# Side-chain requirements of a minibinder against a Myxococcales peptidase C39-like protein

The starting design is a 63-residue minibinder that rests two helices against a peptidase C39-like domain-containing protein from Myxococcales. The structures and binding effects described here are all predicted by computation, and none has been measured.

Target sequence, possibly a single domain of the protein: MYEVGLRLAQTPSRYVLEALLDALAWHNAGWYLEQWEARLRPPKSAAAAGVRWTPDAPAVSAEFQDAPLVFERGWASCGPIAAITVGYARAADRARGVSLEDTHHTHRVVLRLQGQPGLQQQWHAYHQAGARLVDPTATMRRV

Starting design: MSRSRAGLTNEERKEAAKQRYIREALAQARQDAGGEAISDDELRMLERNLDILLSRVFSREDR

The predicted pose of the binder on its target:
Amino acid sequence: MYEVGLRLAQTPSRYVLEALLDALAWHNAGWYLEQWEARLRPPKSAAAAGVRWTPDAPAVSAEFQDAPLVFERGWASCGPIAAITVGYARAADRARGVSLEDTHHTHRVVLRLQGQPGLQQQWHAYHQAGARLVDPTATMRRV
Amino acid sequence: MSRSRAGLTNEERKEAAKQRYIREALAQARQDAGGEAISDDELRMLERNLDILLSRVFSREDR
């Protein structure tokens, strides 16, 4: 289990966040491939596992958990949730013989402004599947 | 005409591919800062986490 700790004086740029999430997704892809080789079938996504979405605003102390940690804790922010779905999709492609450089699954971090008090989400991580932008939290319960 | 004339091992090719990915990610982060310097601590944190996170997938046999 692994958790990326962000201990920065300033919120990192979108591209730094996307780079971290992309690497976390590859880490999750490797984990899924290992699970399948061991004949284990972990959940396909945070949503499928019944993980609760915690839409906290990003901060310099934001943390990114890998798939086994998210599944054990039962809660995650949008970043780790997206990195699980991207990781699973990449692992499935790798199992079908698609090379690392040919993946069309990645992340897109978009600033999502909230117009009302009490809605604290400032940015959101999406699963970019080729030309499609998928929100992996869309069916999840918010906590 | 790209060839492995240096005789790189499979392990050396895998490590080089990982390090290329990390260099590109660091370069992109610097560009995105838009003229603001990213601190050395931020770059070291990013590089360390990328090295850890990518090791599992870049060490696997490509099938």
């Amino acid at each position: 289990m692994y958790e990326v700790g962000l201990r920065l004086a300033q919120t990192p740029s979108r591209y730094v966040l996307e780079a971290l999430l992309d690497a976390l997704a590859w880490h999750n892809a490797g984990w899924y491939l290992e699970q399948w080789e061991a004949r284990l079938r972990p959940p396909k996504s945070a949503a499928a596992a019944g993980v609760r979405w915690t839409p906290d605003a990003p901060a310099v102390s934001a943390e990114f958990q890998d798939a086994p940690l998210v599944f054990e804790r039962g809660w995650a922010s949008c970043g780790p949730i997206a990195a699980i779905t991207v990781g699973y999709a990449r692992a499935a492609d790798r199992a079908r013989g698609v090379s690392l450089e040919d993946t069309h699954h990645t992340h897109r971090v978009v600033l999502r402004l909230q117009g009302q008090p009490g809605l604290q989400q400032q940015w959101h991580a999406y699963h970019q599947a080729g030309a499609r932008l998928v929100d992996p939290t869309a069916t999840m319960r918010r906590v | 005409m790209s060839r492995s004339r240096a005789g790189l091992t499979n392990e050396e090719r895998k490590e080089a591919a990982k390090q290329r990915y990390i260099r590109e990610a660091l370069a992109q982060a610097r560009q995105d800062a838009g003229g603001e310097a990213i601190s050395d601590d931020e770059l070291r944190m990013l590089e360390r986490n990328l090295d850890i996170l990518l090791s599992r997938v870049f060490s696997r046999e490509d099938r």

The binder's second helix supplies most of the interface. Its Leu46, Leu53, Leu54 and Val57 follow a hydrophobic stretch of target helix that includes Val16, Leu20, Ala23, Leu24 and Trp26. Beyond them, binder Arg56 and Arg60 form salt bridges with target Glu34 and Glu37. From the binder's first helix, Tyr21 hydrogen-bonds to target Asp22, and Asp32 lies against target Tyr15.

Each round mutates the incumbent, meaning the best binder so far, and mutations are carried forward only when the variant outranks it.

## 1. Phe58→Trp

Predicted affinity is lower with Phe58→Trp. Both rings, near the end of the second helix, contact target Leu100, and binder Val57 gains a contact with target Ala29. The larger indole finds no additional partner, but the contacts do not explain the decline.

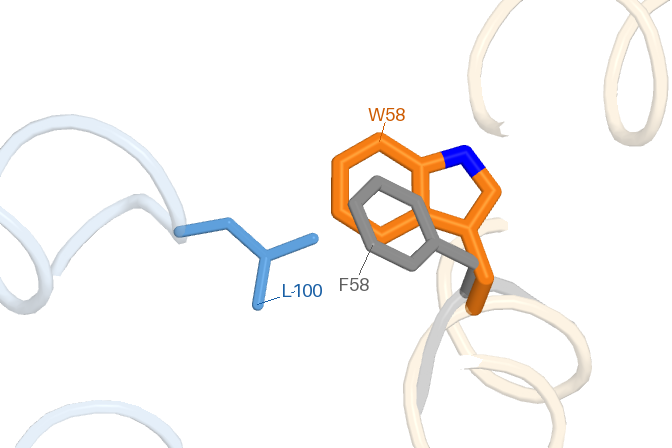
Phe58→Trp beside target Leu100, with the old side chain gray, the new one orange and the target residue blue. Here and below, any dashes link polar atoms that lie close in one sampled model; only those that persist from model to model count as bonds in the text.

## 2. Ile38→Leu

With Ile38→Leu, computed binding goes up, and the variant becomes the incumbent. In the loop between the helices, isoleucine has no consistent partner, whereas leucine reaches target Val16. Moving the branch point outward probably suits this hydrophobic surface. Elsewhere, binder Tyr21 gains a hydrogen bond to target His104, and binder Arg56 meets target Trp31.

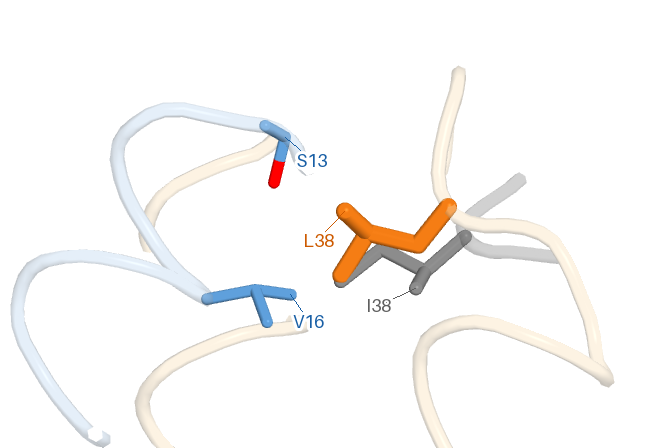
Ile38→Leu near target Ser13 and Val16, with the old binder superposed on the new pose.

## 3. Leu46→Phe

Leu46→Phe is predicted to be severely damaging. This second-helix position contacts target Val16, Ala19 and Leu20 with either residue, but binder Asn49 loses target Leu20, and the hydrogen bond to target His104 disappears. The rigid ring may be too bulky for the helices to sit closely together.

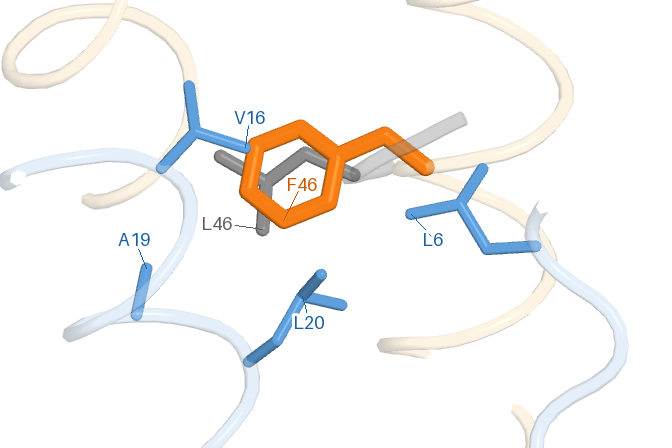
Leu46→Phe among target Leu6, Val16, Ala19 and Leu20.

## 4. Leu53→Val

Computed binding goes down sharply with Leu53→Val. From the second helix, leucine nestles among target Tyr2, Val4, Ala23, Leu24 and His27; with valine, the binder can no longer be placed reliably. The shorter side chain presumably fails to fill a pocket that anchors the interface.

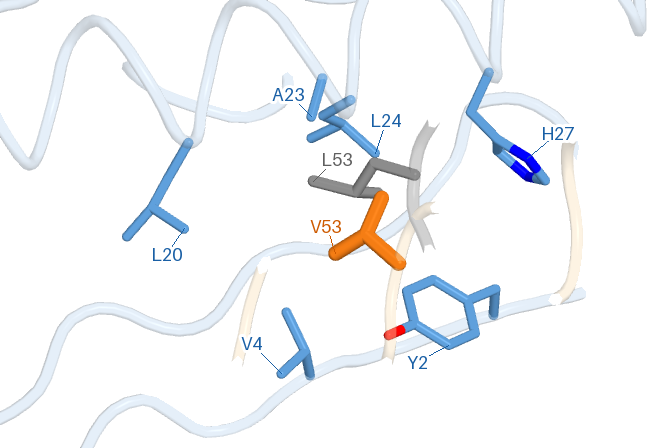
Leu53→Val with target Tyr2, Val4, Leu20, Ala23, Leu24 and His27.

## 5. Asp32→Phe

Asp32→Phe is inferior to the incumbent by the score. The first-helix aspartate touches target Tyr15 and lies near the like charge of target Glu18. Phenylalanine removes that charge, keeps the tyrosine contact and adds a backbone hydrogen bond to it, while binder Met45 loses target Leu20. That loss may outweigh the attractive local chemistry.

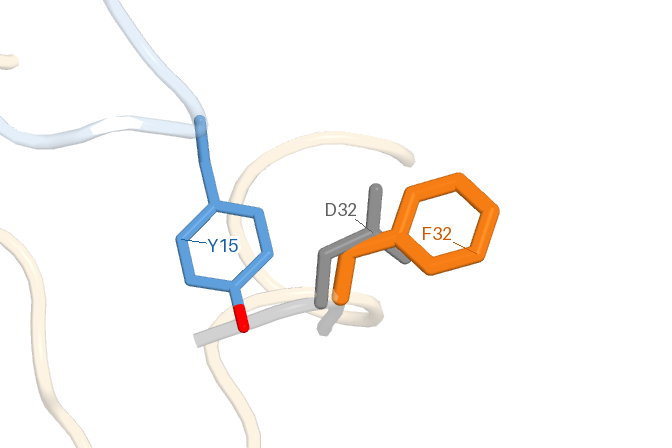
Asp32→Phe beside target Tyr15.

## 6. Ile52→Glu

The mutation Ile52→Glu is expected to hurt binding. Either residue at this second-helix site leans on target Tyr2, but binder Met45 again parts from target Leu20. A carboxylate is plausibly a poorer neighbour for the aromatic ring than a hydrocarbon side chain.

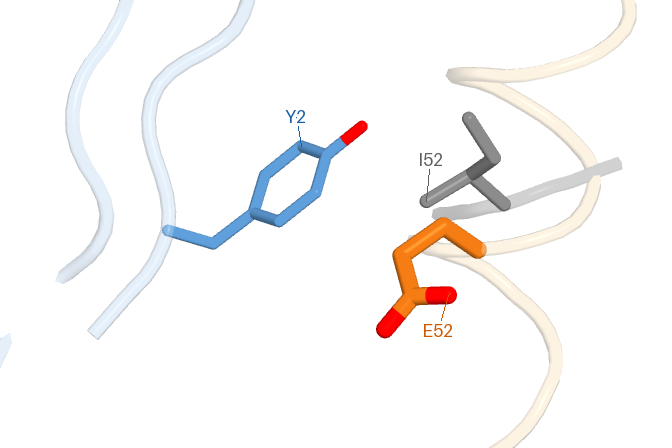
Ile52→Glu beside target Tyr2.

## 7. Asp32→Trp, Ala33→Gly, Leu50→Ala and Leu53→Met

Together, Asp32→Trp, Ala33→Gly, Leu50→Ala and Leu53→Met give much lower predicted affinity. In the incumbent, positions 32 and 33 contact target Tyr15, Leu50 grazes target Ala19 and Ala23, and Leu53 occupies its pocket. The variant has no dependable binding geometry, and with both helices altered, no single mutation can be blamed.

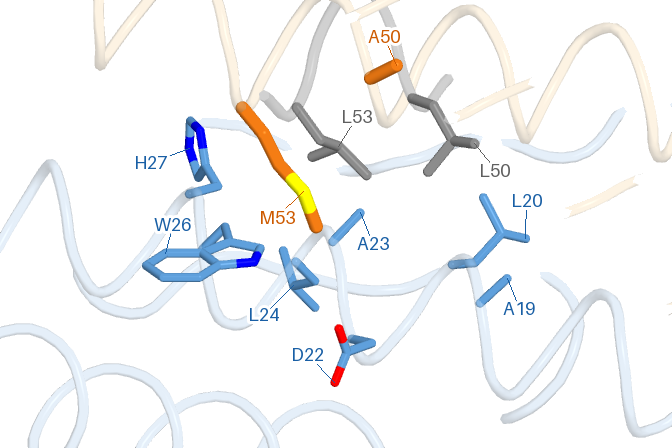
Leu53→Met and Leu50→Ala, superposed on the earlier pose, near target Ala19, Leu20, Ala23, Leu24 and His27.

## 8. Leu53→Thr

Leu53→Thr is far inferior by the score. The leucine's seat against target Ala23, Leu24 and their neighbours gives way to an uncertain placement of the whole binder. Threonine is as short as valine and also carries a hydroxyl, which is probably costly to bury here.

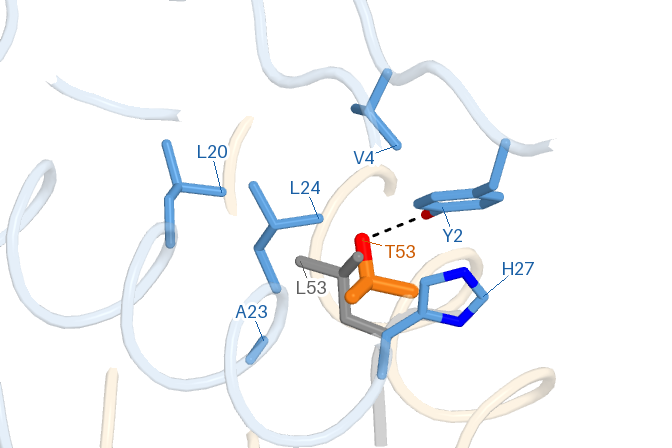
Leu53→Thr with target Tyr2, Val4, Leu20, Ala23, Leu24 and His27.

## 9. Arg63→Phe

Arg63→Phe is predicted to be advantageous, and it joins Leu38 in the incumbent. The C-terminal arginine has no lasting contact, whereas phenylalanine settles against target Trp26 and Leu100, apparently extending the hydrophobic interface. Other contacts rearrange: binder Leu53 trades target Val4 for Leu6 and gains a backbone hydrogen bond to target His27, while binder Tyr21 loses hydrogen bonds to target Trp26 and His104.

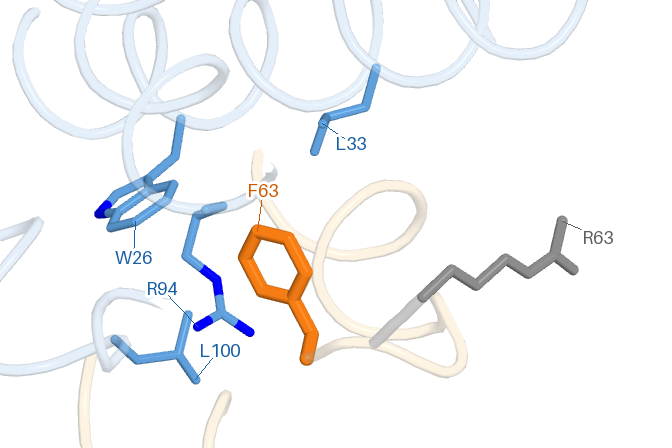
Arg63→Phe near target Trp26, Leu33, Arg94 and Leu100, with the old binder superposed on the new pose.

## 10. Ala29→Trp

Predicted affinity is far lower after Ala29→Trp. The first-helix alanine sits against target Tyr15, but tryptophan reaches target Leu6, Leu8, Pro12 and Val16 in a displaced pose. Despite some new contacts elsewhere, binder Tyr21, Ala33 and Leu38 lose target Trp26, Tyr15 and Val16, respectively. The indole seems to find room only by unseating the binder.

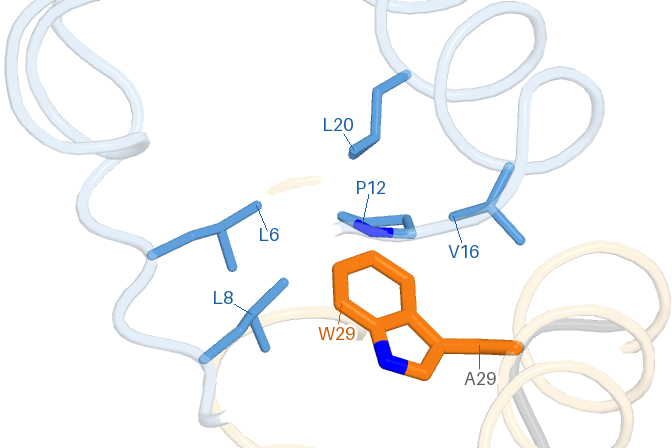
Ala29→Trp with target Leu6, Leu8, Pro12, Val16 and Leu20, the old binder overlaid on the new pose.

## 11. Ala29→Glu, Leu46→Pro, Leu54→Phe and Phe63→Tyr

Combining Ala29→Glu, Leu46→Pro, Leu54→Phe and Phe63→Tyr sends computed binding steeply down. The original residues cover the site from target Tyr15 and Val16 through Ala23 to Trp26, and the variant yields no trustworthy pose. Proline within the second helix is a likely culprit because it interrupts backbone hydrogen bonding, although its effect is not isolated.

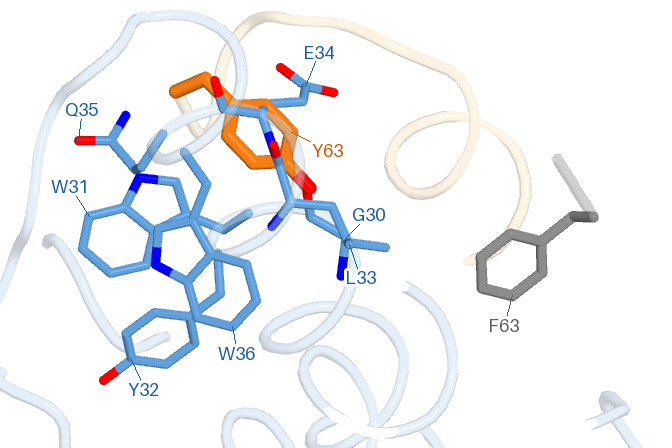
Phe63→Tyr, with the variant superposed on the earlier pose, near target Gly30 through Trp36.

## 12. Leu46→Val, Asn49→His, Val57→Tyr and Arg60→Asp

The set Leu46→Val, Asn49→His, Val57→Tyr and Arg60→Asp is expected to hurt greatly. The binder shifts, with Val46 losing target Ala19, His49 exchanging target Leu20 for Val4, and Tyr57 extending to target Arg94 and Leu100. Binder Asp60 gives up both target Leu33 and the salt bridge to target Glu37. Reduced packing and charge reversal may both contribute, but their effects cannot be separated.

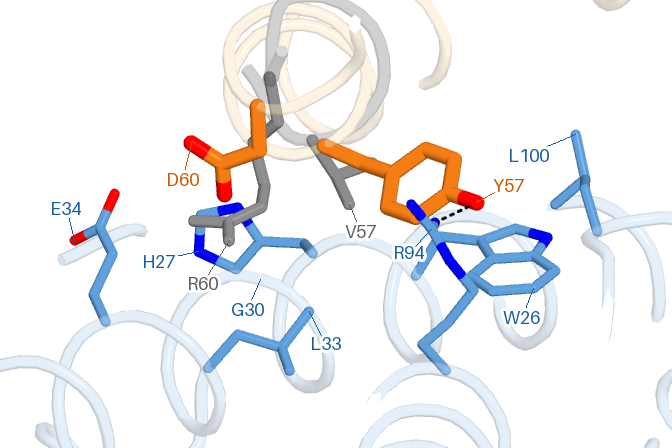
Val57→Tyr and Arg60→Asp near target Trp26, Leu33, Glu34, Arg94 and Leu100.

## 13. Leu53→Ala

Leu53→Ala is predicted to be highly damaging. The incumbent's leucine contacts target Leu6, Ala23 and Leu24, and cutting it to a methyl group leaves the pose unresolved. As with valine and threonine, the pocket appears to need more hydrophobic volume.

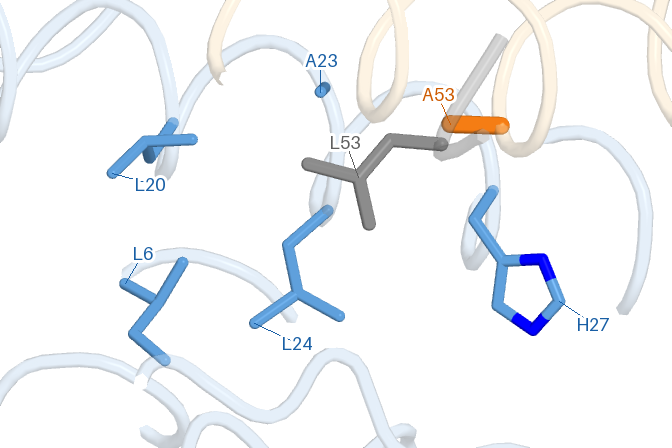
Leu53→Ala among target Leu6, Leu20, Ala23, Leu24 and His27.

## 14. Glu42→Asp

With Glu42→Asp, predicted affinity is much lower. Early in the second helix, glutamate hydrogen-bonds to target Ser13, including its backbone, and touches target Val16. Aspartate instead meets target Leu8 as the binder moves, and binder Tyr21, Ala33 and Leu38 lose the same packing as in round 10. Since the charge is unchanged, the missing methylene probably puts those hydrogen bonds out of reach.

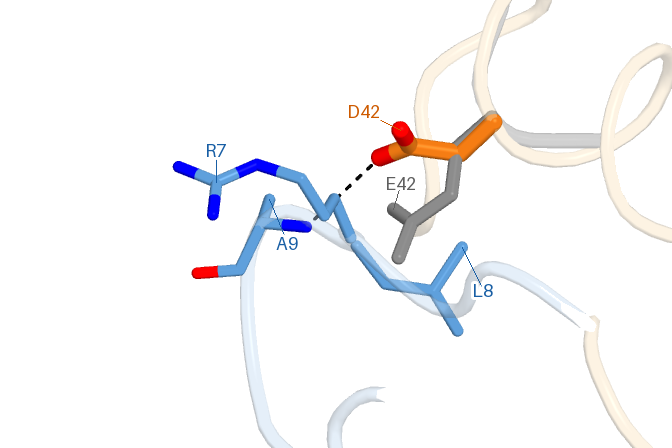
Glu42→Asp near target Arg7, Leu8 and Ala9, with the old binder overlaid on the new pose.

## 15. Asp62→Tyr

Computed binding goes down with Asp62→Tyr. This tail aspartate lies near the like charge of target Glu37, yet makes a backbone hydrogen bond to target Arg94. Tyrosine holds no stable contact, so losing that bond may cost more than relieving the repulsion gains.

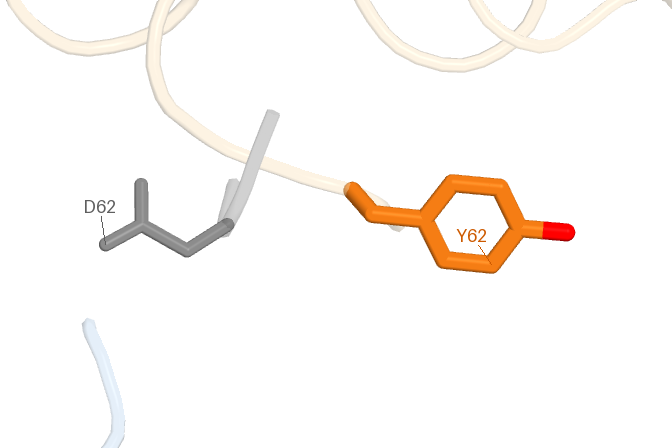
Asp62→Tyr, with the old binder superposed on the new pose and no target residue near enough to draw.

## 16. Gln28→Lys, Gly35→Glu, Glu42→Gln and Asn49→Gly

The variant with Gln28→Lys, Gly35→Glu, Glu42→Gln and Asn49→Gly is superior by the score, and all four mutations enter the incumbent. Binder Gln42 keeps target Val16 and the bond to the target Ser13 backbone, while adding hydrogen bonds to target Gln10 and the Thr11 backbone and a contact with target Pro12. Binder Glu36 also gains a hydrogen bond to target Tyr15.

Positions 28 and 35 have no regular partner before or after, and binder Gly49 only skims target Leu6 and Leu20, which asparagine contacts more fully. Glutamine is a plausible source of the gain, since it preserves glutamate's length while adding a hydrogen-bond donor, but it is not tested alone.

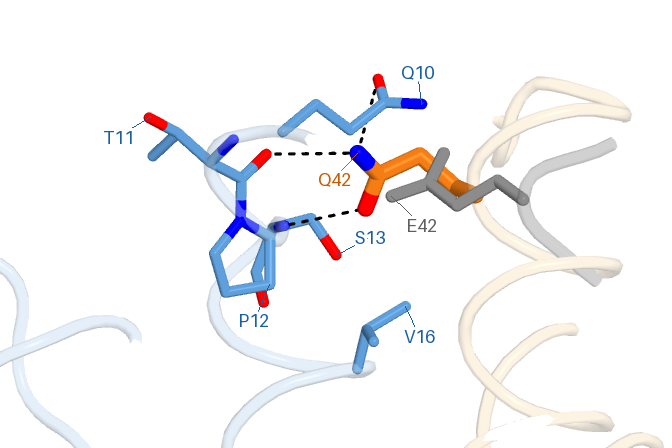
Glu42→Gln with target Gln10, Thr11, Pro12, Ser13 and Val16.

## 17. Arg60→Pro

Arg60→Pro is expected to hurt. Just past the second helix, arginine lies along target Leu33 and pairs with target Glu37; proline does neither. Binder Asp62 swaps its backbone hydrogen bond to target Arg94 for a salt bridge, which apparently does not compensate.

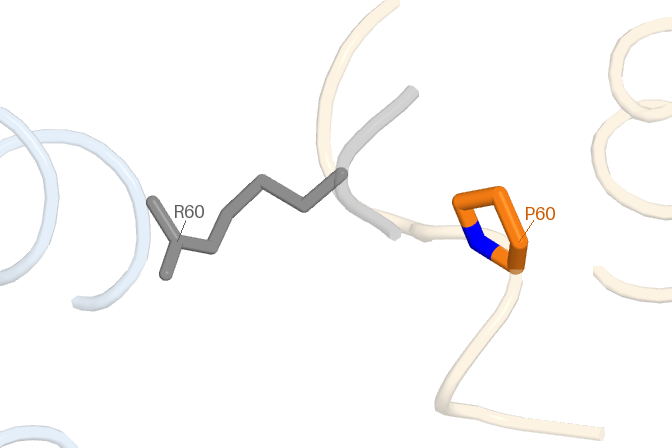
Arg60→Pro, with the old binder overlaid on the new pose and no target residue within drawing range.

## 18. Ala29→Val, Ala33→Gly, Glu36→Ser and Gln42→Asn

Ala29→Val, Ala33→Gly, Glu36→Ser and Gln42→Asn jointly give lower predicted affinity. Binder Val29 engages target Tyr15 more fully, but binder Gly33 only brushes that ring and Ser36 lets go of it. Binder Asn42 loses glutamine's hydrogen bonds and scarcely reaches target Gln10. This fits the length requirement inferred from aspartate, though the losses at target Tyr15 could also matter.

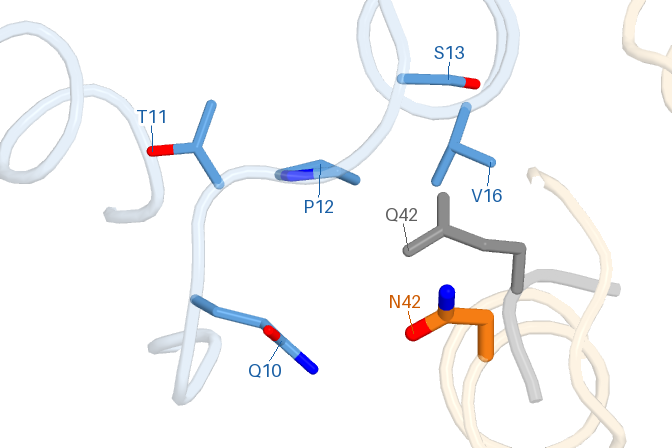
Gln42→Asn with target Gln10, Thr11, Pro12, Ser13 and Val16.

## 19. Leu38→Met, Leu53→Ile, Phe58→Trp and Asp62→Glu

With Leu38→Met, Leu53→Ile, Phe58→Trp and Asp62→Glu, the design is inferior by the score. Binder Ile53 retains target Leu6, Leu20, Ala23 and Leu24, suggesting that a side chain of leucine's size can still occupy the pocket. Binder Met38 and Trp58 make only glancing contacts, Glu62 loses target Arg94, and binder Arg56 loses its salt bridge to target Glu34. The decline cannot be assigned to one mutation.

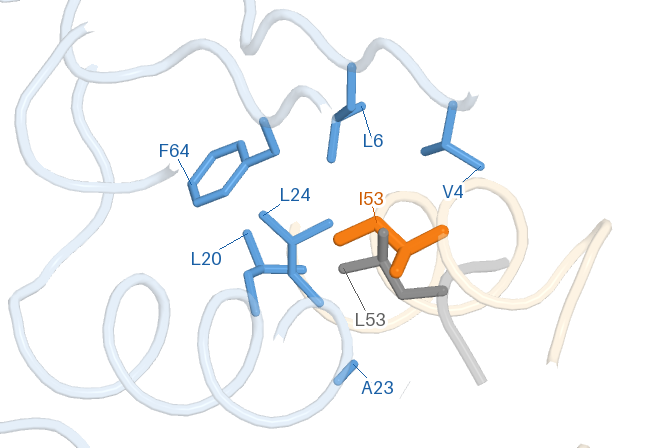
Leu53→Ile among target Val4, Leu6, Leu20, Ala23, Leu24 and Phe64.

## The final design and what the target favors

The best design is the incumbent from round 16, carrying Gln28→Lys, Gly35→Glu, Ile38→Leu, Glu42→Gln, Asn49→Gly and Arg63→Phe. It is far superior to the start by the score, and its interface is predicted with confidence.

Final design: MSRSRAGLTNEERKEAAKQRYIREALAKARQDAGEEALSDDQLRMLERGLDILLSRVFSREDF

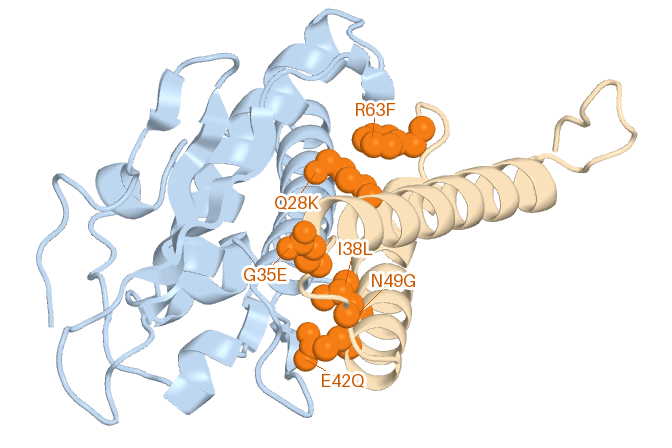
The final complex, with the target pale blue, the binder pale orange and side chains that differ from the start as orange spheres.

The predictions favor an aliphatic core on the binder's second helix, with Leu53 against target Leu6, Leu20, Ala23 and Leu24, and Leu46 against target Val16, Ala19 and Leu20. At one end, they favor a long polar residue at position 42, with glutamine bonding to the target's Gln10–Ser13 loop. Nearby, binder Leu38 covers target Val16, while small residues at 29 and 33, together with binder Asp32 and Glu36, accommodate target Tyr15. At the other end, they favor phenylalanines at 58 and 63 on the patch around target Leu100, and arginines at 56 and 60 facing target Glu34 and Glu37.

The predictions argue most strongly against shrinking position 53, shortening position 42, or placing a large ring at 29 or 46. They also disfavor giving up the tail's contacts at 60 and 62. Added bulk is expected to help where it reaches an available hydrophobic surface, and to hurt where it displaces the existing interface.